# Reading a nanobody interface on dephospho-CoA kinase

The starting design is a 122-residue nanobody that lies against Helicobacter dephospho-CoA kinase with all three of its CDR loops. Every structure and outcome here comes from computation, and none has been measured.

Target sequence: MNLKHAFVLTGGIGTGKSTVASLLSLHGYSVLDADKIAHELFEQHNTEIAQLFPEVATNNTITRQALAPLIFTNKSARTKLESLIHPKVRAKMLEQAQELEAHHQPYFLDIPLFFEIEGIKTYGISQVVLIYAPRELQITRLQTRDGLSLEQIEQRLNTQMDVEIKKSLSPFVLDNSKDLKHLQAEVDRLLAQIKGS

Starting binder: QVQLQESGGGLVQAGDSLRLSCTTSGSTDDIYRVGWFRQAPGEEREFGASITYDGITNYADSVKGRFTISRDNAKNTVYLQMNSLKAEDTAVYYCAAELALSLSYFGEFKYWGQGTQVTVSS

Folding the sequences together gives this model.
């Protein structure tokens, strides 16, 4: 409620959210990147993270490369890292959003897995822009991009909220099921909508 | 920031071999995975192969058995050895990097090289 001009960008794996974030930046809009903030916080809290994962730390420091294999294969390790990092990302994102709010212009928060982390409740932002692609196209893109088996892809999609449910919960939906020209038109339509609001 | 530079492209005959190199620079400790992609004229960019920092490889079915991806971490370089080249392998080849530990744990290849042309003549 305090962030009247904030819009969250989110989507599912394989929906092309990064392309939309780039297009919005090219239109002159501020896009706060939660992954960039997480990277910066990893560096700021490096020693604390190294102490959480001494098995892959060296001299009380840790690299993201060294930690990544553990995080990808061990759910307990993921939870431990998330418990440290996610609250700090949220706090920093909201701090930067508050600064942008004073300009009374639309701005965007690029937050992966927004619905899965209960982001409407935790961030207090309900103006969600979903970058949409149907499940079949998500699968095709992940096969061609990452060489994953159908089984691996389905396992990951089934642990996330169904994109059709996200669509029903999102006041704004950008269709990324076609080509880039279509997506550019969808971005133009979104911008007309938020200016008319 | 991560920069990637491809090299080793060129014109070869069908049946030849060619090795591409992708040299990474900048914040290279942030790179978890490097991939090779290709794009033929009028087609969408296609995944070829990838390798993680800890050596796990993936290949598209179209290149399995003919292409081999490898890395030399000391040189910050990833190689694509392409054997038994065919005319349909003609494309611009791109390397790309995925940074470690995205919030989704399903990172994207966000940093891309400029591409190197491979042309296989019959």
């Amino acid at each position: 409620m305090n962030l009247k001009h904030a819009f969250v960008l989110t989507g599912g794996i394989g929906t092309g959210k990064s392309t939309v974030a780039s297009l919005l930046s090219l239109h002159g809009y501020s896009v706060l990147d939660a992954d960039k903030i997480a990277h910066e916080l990893f560096e700021q809290h490096n020693t604390e993270i190294a102490q959480l994962f001494p098995e892959v730390a060296t001299n009380n420091t840790i690299t993201r490369q060294a930690l990544a294999p553990l995080i990808f294969t061990n759910k307990s390790a993921r939870t431990k890292l998330e418990s440290l990092i996610h609250p700090k990302v949220r706090a920093k994102m909201l701090e930067q959003a508050q600064e942008l709010e004073a300009h009374h212009q639309p701005y965007f928060l690029d937050i992966p897995l927004f619905f899965e982390i209960e982001g409407i409740k935790t961030y207090g932002i309900s103006q969600v822009v979903l970058i949409y692609a149907p499940r079949e196209l998500q699968i095709t893109r992940l096969q061609t991009r990452d060489g994953l088996s159908l089984e691996q892809i389905e396992q990951r999609l089934n642990t996330q909220m169904d994109v059709e449910i996200k669509k029903s919960l999102s006041p704004f939906v950008l269709d990324n099921s076609k080509d880039l020209k279509h997506l550019q038109a969808e971005v133009d339509r979104l911008l007309a909508q938020i200016k008319g609001s | 920031q991560v920069q990637l530079q491809e090299s080793g492209g060129g014109l070869v005959q069908a049946g030849d071999s060619l090795r591409l190199s992708c040299t990474t620079s900048g914040s290279t400790d942030d790179i978890y995975r490097v991939g090779w992609f290709r794009q033929a004229p009028g087609e969408e960019r296609e995944f070829g192969a990838s390798i993680t920092y800890d050596g796990i490889t993936n290949y598209a079915d179209s290149v399995k058995g003919r292409f081999t991806i490898s890395r030399d971490n000391a040189k910050n370089t990833v190689y694509l050895q392409m054997n038994s080249l065919k005319a349909e392998d003609t494309a611009v080849y791109y390397c790309a990097a995925e940074l470690a530990l995205s919030l989704s744990y399903f990172g994207e290849f966000k940093y891309w090289g400029q591409g190197t042309q491979v042309t296989v003549s019959s």

Residues are numbered sequentially along each chain, not by an antibody scheme.

In CDR1, the backbones of Thr28 and Ile31 hydrogen-bond to target Gln65, and Tyr32 rests on target Ala68, Pro69 and Phe72. CDR2 adds Tyr53 and Asp54 nearby. CDR3 sets Leu101, Leu103 and Tyr105 against largely nonpolar surfaces, while Arg33 and the framework residues Phe37 and Phe47 meet the target around Asp146.

Each step mutates the template, meaning the best design so far, and is judged against it.

## CDR3 beside target Pro112

Step 1. Is Ser104 to Phe, in CDR3, affinity-enhancing, affinity-reducing or neutral?

Result: Predicted to be strongly affinity-reducing. Ser104 lies against target Leu113, and the ring extends that contact to target Ala34, Ile111 and Pro112. However, binder Leu103 loses its packing on target Ala34 and Asp35. The bulky ring probably crowds its neighbor, so touching more of the target need not mean fitting it better.

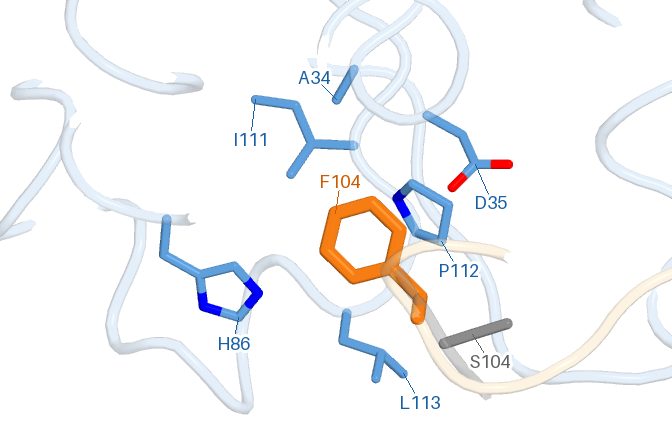
Ser104 to Phe near target Ala34, Pro112 and Leu113, with the old side chain gray, the new one orange and target residues blue. Each close-up shows one of several predicted models, with close polar atoms joined by dashes; the discussion ignores those that don't recur across predictions.

## Around target Gln65 and Asp146

Step 2. What happens to affinity when Tyr32 to Val (CDR1), Tyr53 to Lys (CDR2) and Gly107 to Asp (CDR3) are introduced together?

Result: Predicted affinity falls sharply. Val32 gives up the tyrosine's packing on target Ala68, Pro69 and Phe72 and only grazes target Gln65. Lys53 keeps contact with Gln65 and adds a hydrogen bond, while Asp107 brushes target Arg156, where glycine had no stable contact. Losing the ring at 32 is a plausible cause, but the three mutations cannot be separated.

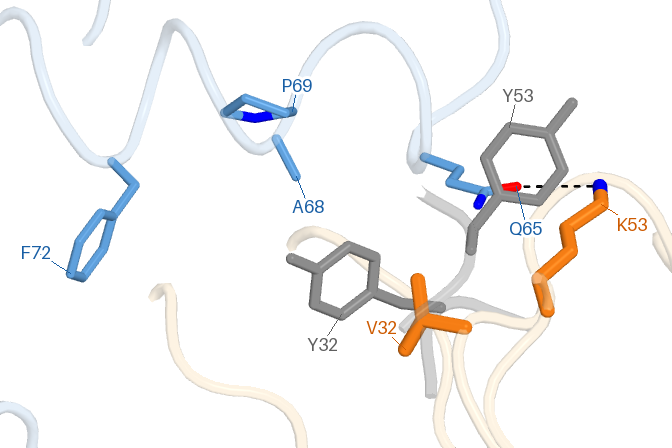
Tyr32 to Val and Tyr53 to Lys, with target Gln65, Ala68, Pro69 and Phe72.

Step 3. True or false: Tyr53 to Leu alone would cost the binder some of its binding.

Result: True, and the predicted loss is large. Leucine still lies against target Gln65, but in CDR1, Asp30 leaves target His39 and Tyr32 leaves target Ala68. The flat tyrosine ring may help seat the adjacent loop in a way that neither leucine nor lysine can.

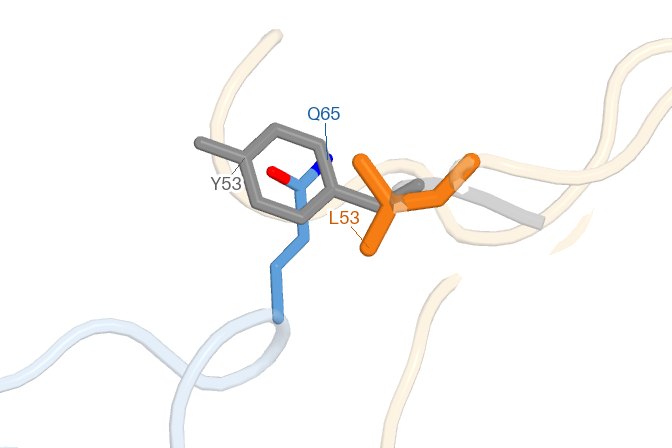
Tyr53 to Leu beside target Gln65.

Step 4. Is Arg33 to His, in CDR1, likely to hurt the interaction?

Result: Yes, it is predicted to hurt. Arg33 forms a salt bridge with target Asp146, whereas histidine makes only a glancing contact. Being shorter and mostly uncharged, it probably lacks both the reach and the attraction to hold that acid.

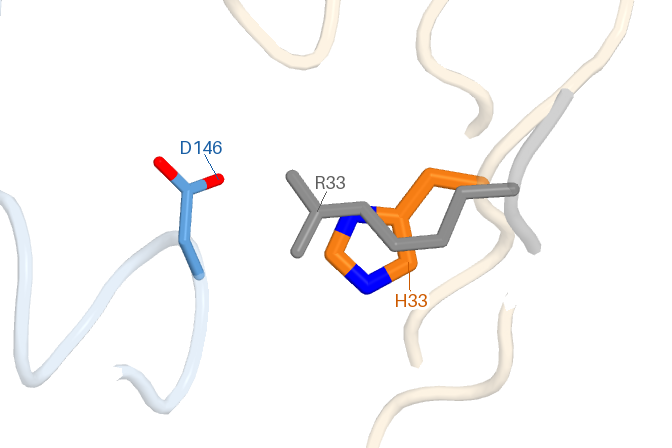
Arg33 to His beside target Asp146.

## CDR3 along target Asp35 and Arg64

Step 5. Does Ala100 to Gln help or harm binding?

Result: It harms modelled binding severely. Ala100 sits against target Arg64 and hydrogen-bonds to it through the backbone. Glutamine spreads over target Arg64, Gln65 and Ala68 but loses that bond. The whole binder shifts, and Thr28 loses its bond to target Gln65. There seems to be room here only for a small side chain.

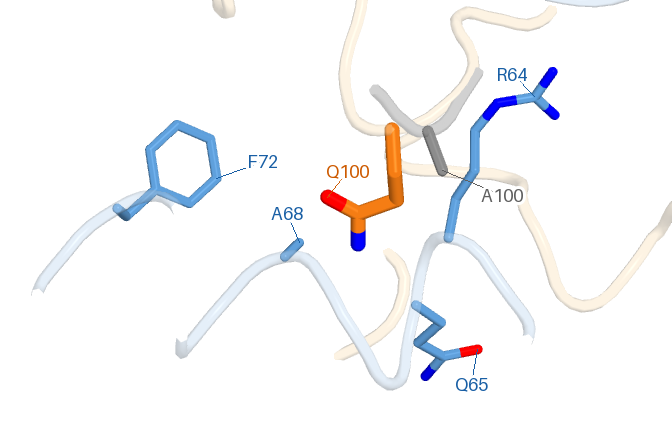
Ala100 to Gln, with target Arg64, Gln65, Ala68 and Phe72.

Step 6. How would you classify the variant combining Tyr32 to Lys in CDR1 with Leu103 to Glu and Phe109 to Leu in CDR3?

Result: Strongly affinity-reducing in the prediction. The binder cannot be placed reliably, so only the old contacts offer clues. Tyr32 covers a nonpolar patch, Leu103 nestles among target Ala34, Asp35, Ala38 and Pro112, and Phe109 skims target Arg145 and Asp146. Charges would suit the first two sites poorly, especially an acid beside Asp35, but no single mutation can be blamed.

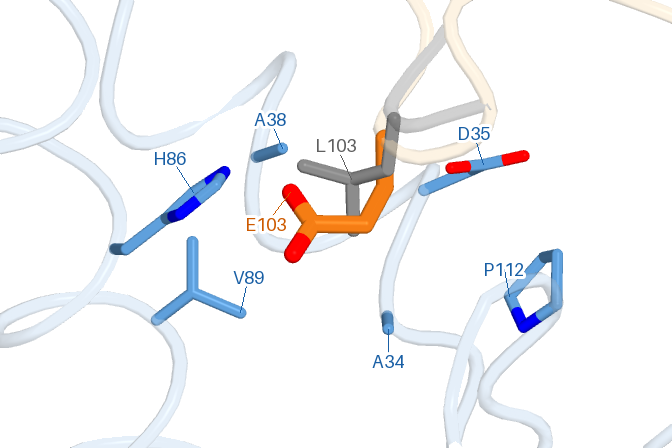
Leu103 to Glu, with target Ala34, Asp35, Ala38 and Pro112.

Step 7. What happens to affinity with Leu101 to Ser?

Result: Predicted affinity holds steady, and the template is kept. Leucine contacts target Phe42, Arg64, Leu67, Ala68 and Ile71, and serine trades all of that for a hydrogen bond to target Asp35. Binder Ser102 now meets target Ala38, and Leu103 reaches target Val89, so the loop may compensate by resettling.

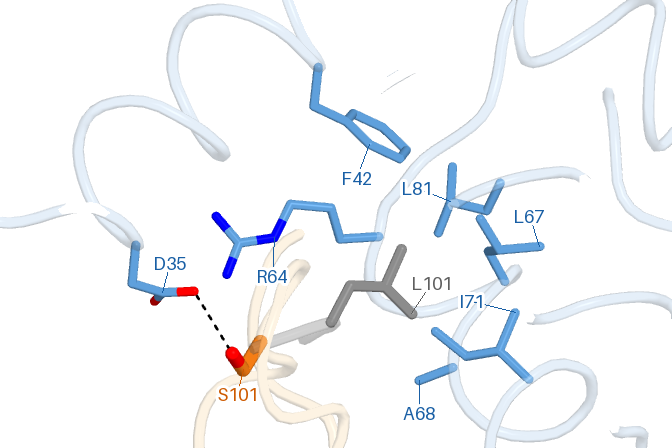
Leu101 to Ser, with target Asp35, Phe42, Arg64 and Ile71.

## Facing target Thr63 and Phe42

Step 8. True or false: Asp29 to Tyr, in CDR1, would cost some binding.

Result: False; predicted binding is retained, with no clear gain. Both side chains lie on target Thr63, and Tyr29 adds a backbone-to-backbone hydrogen bond with target Gln65. The site appears to need no negative charge.

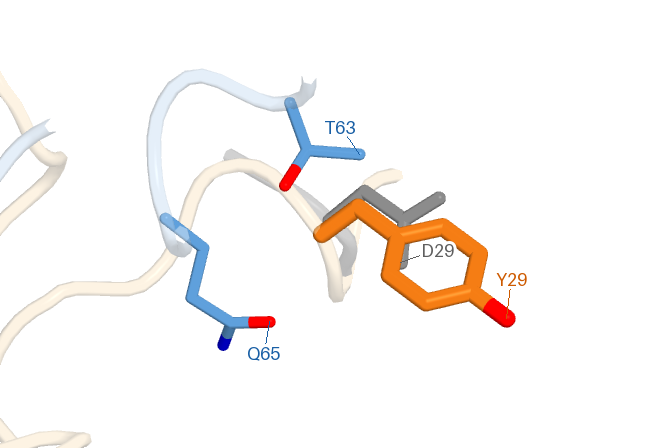
Asp29 to Tyr, with target Thr63 and Gln65.

Step 9. Would you expect Leu101 to Trp, in CDR3, to hurt the interaction?

Result: No, the modelled interaction stays about the same. Tryptophan keeps target Phe42, Arg64 and Ile71, and exchanges Leu67 and Ala68 for Ala38, Leu81 and Ile85. Meanwhile, binder Ala100 and Glu108 lose their hydrogen bonds to target Arg64 and Ser18, which may offset the added packing. Position 101 tolerates both small and large residues.

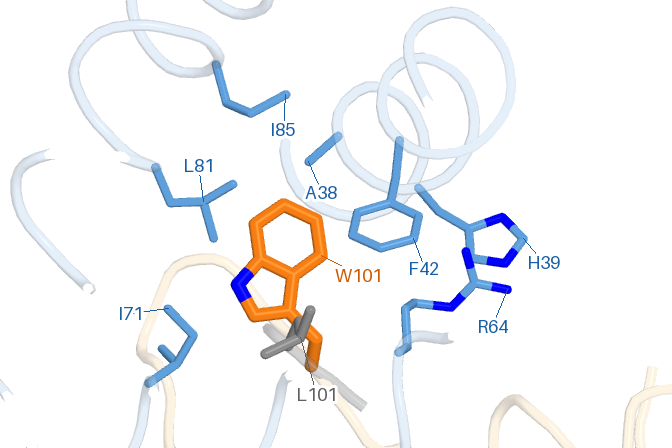
Leu101 to Trp, with target Ala38, Phe42, Ile71, Leu81 and Ile85.

## Charged residues opposite CDR3

Step 10. Plainly put, does Ala100 to Asp help or harm?

Result: It harms predicted binding greatly. An acid might seem a good partner for target Arg64, which the alanine touches, yet no dependable binding arrangement emerges. As with glutamine, a larger polar group probably disrupts a close backbone approach.

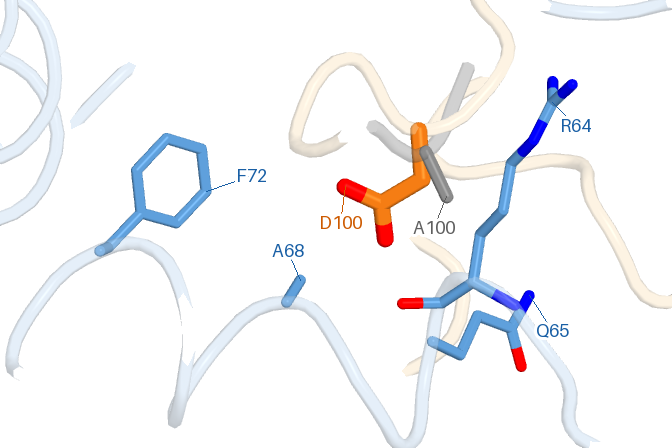
Ala100 to Asp, with target Arg64, Gln65, Ala68 and Phe72.

Step 11. Classify Ser102 to Lys as affinity-enhancing, affinity-reducing or neutral.

Result: Predicted to be affinity-enhancing, and this variant becomes the template. Serine scarcely reaches target Asp35, while lysine lies along it and forms a salt bridge. Binder Asn58 also gains a hydrogen bond to target Gln152, though Phe47 loses its contacts with target Thr144, Arg145 and Asp146. The likely benefit is that an underused position now engages the target.

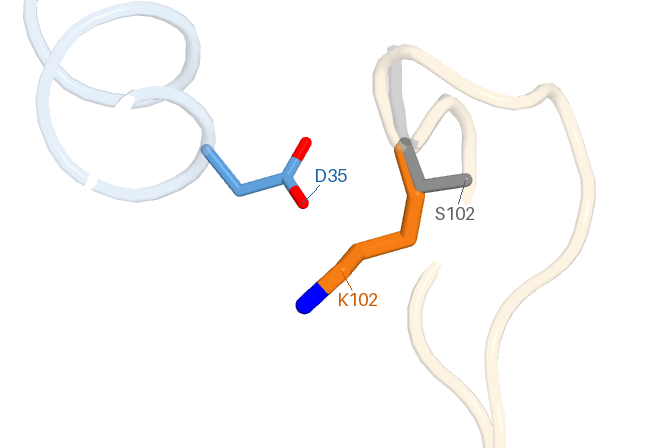
Ser102 to Lys beside target Asp35.

Step 12. What happens to affinity when Phe109 to Leu is introduced alongside Lys102?

Result: Predicted affinity rises, and the new template carries both. Phe109 here rests on target Asp146; leucine keeps that contact and adds a hydrogen bond from its backbone. Binder Phe37 also settles on Asp146, and Arg33 on target Leu148, although some contacts elsewhere lapse. The smaller side chain may allow a closer approach. This mutation was also part of step 6, which shows how a combination can hide a useful change.

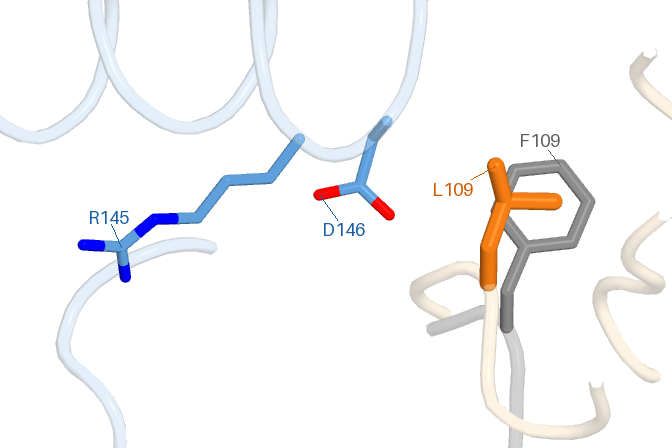
Phe109 to Leu, with target Arg145 and Asp146.

## Near target Phe72 and Pro69

Step 13. True or false: Phe106 to Tyr, in CDR3, would cost some binding.

Result: False; binding is predicted to be retained, and the template keeps Phe106. Both rings lie against target Phe72 and Arg156, and tyrosine also touches target Ile13. Its hydroxyl finds no hydrogen-bond partner on the target, which may be why it adds little.

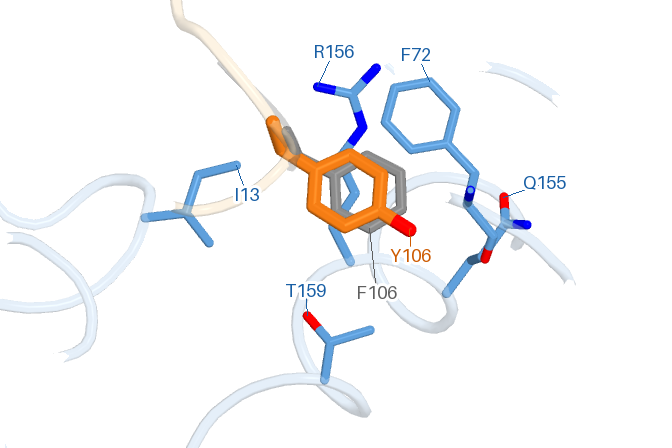
Phe106 to Tyr, with target Ile13, Phe72 and Arg156.

Step 14. Is Asp54 to Tyr, in CDR2, likely to hurt the interaction?

Result: Yes, the predicted damage is large. Asp54 rests on target Pro69, and with tyrosine there the binder has no convincing placement. Aromatic rings often stack well on proline, so the contacts do not explain this. The aspartate may help shape the CDR2 turn.

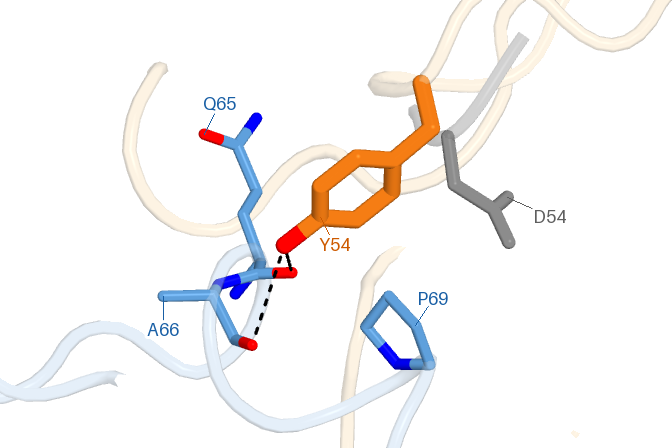
Asp54 to Tyr, with target Gln65, Ala66 and Pro69.

## Across the three loops

Step 15. Taken together, do Asp29 to Thr in CDR1 and Lys102 to Val and Ser104 to Gly in CDR3 help or harm?

Result: They help predicted binding, and all three enter the template. Thr29 keeps the aspartate's contact with target Thr63 and its backbone bond to target Gln65. Val102 gives up the salt bridge but bonds to target Asp35 through its backbone and packs against target Ala38, Phe42 and Arg64. Gly104 only skirts target Leu113, where serine had packed, and binder Leu101 moves from target Arg64 and Leu67 to Asp35.

Glycine's flexibility may let the loop turn valine toward the nonpolar surface. No mutation can take sole credit, but a positive charge at 102 is evidently not essential.

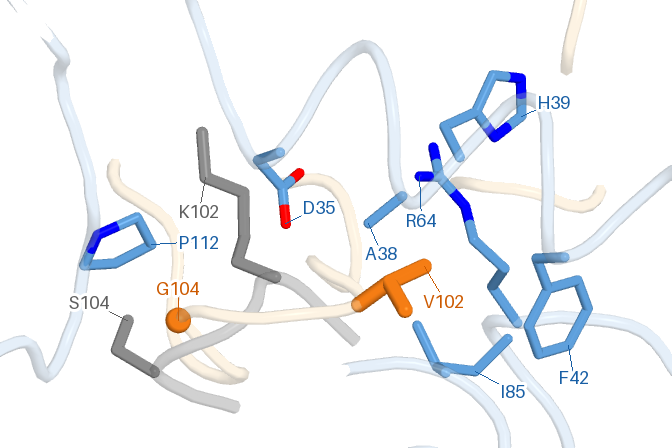
Lys102 to Val and Ser104 to Gly, with target Asp35, Ala38, Phe42, Arg64 and Pro112.

Step 16. Is Asn58 to Gln, in CDR2, affinity-enhancing, affinity-reducing or neutral?

Result: Predicted to be affinity-reducing, so Asn58 stays. Asparagine hydrogen-bonds to the backbone of target Gly147 and lies against target Ser149. Glutamine offers the same amide but only brushes these residues and target Gln152. Its extra methylene probably puts the amide out of position.

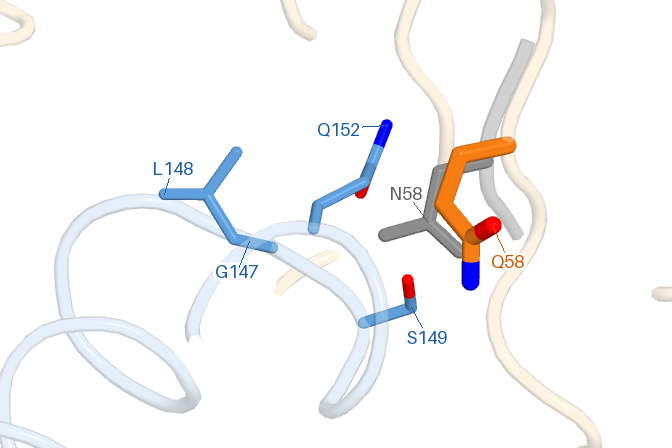
Asn58 to Gln, with target Gly147, Ser149 and Gln152.

## What this target wants

The best design comes from step 15 and carries Asp29 to Thr, Ser102 to Val, Ser104 to Gly and Phe109 to Leu. It is predicted to bind far better than the start, with a confidently modelled interface.

Final binder: QVQLQESGGGLVQAGDSLRLSCTTSGSTTDIYRVGWFRQAPGEEREFGASITYDGITNYADSVKGRFTISRDNAKNTVYLQMNSLKAEDTAVYYCAAELALVLGYFGELKYWGQGTQVTVSS

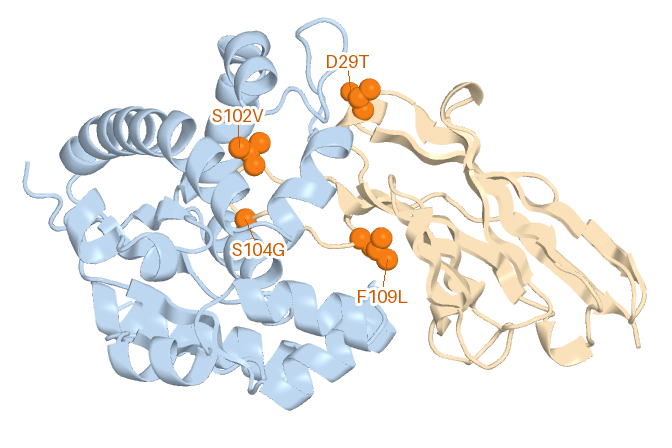
The final complex, with the target pale blue, the binder pale orange and side chains that differ from the start as orange spheres.

Around target Arg64 and Gln65, the predictions favor close backbone contact from binder residues 28, 29, 31 and 100, with a small alanine at 100. Tyr53 and Asp54 are worth keeping. So, probably, are Tyr32 and Leu103 on their nonpolar patches, although these were changed only in combinations.

At target Asp35, the predictions favor a residue at 102 that engages the surface, either lysine through its charge or, in the company of Gly104 and Thr29, valine through packing. Tyr105 and Phe106 supply aromatic contact with target Phe72, though Tyr105 is untested. Along the target loop from Asp146 to Ser149, the preferred residues are a long basic arginine at 33, a short amide at 58 and leucine at 109.

Positions 29 and 101 are forgiving, and 106 accepts either ring tried. The predictions argue against larger polar residues at 100, bulky rings at 54 or 104, leucine at 53, and substitutions that alter the reach of Arg33 or Asn58.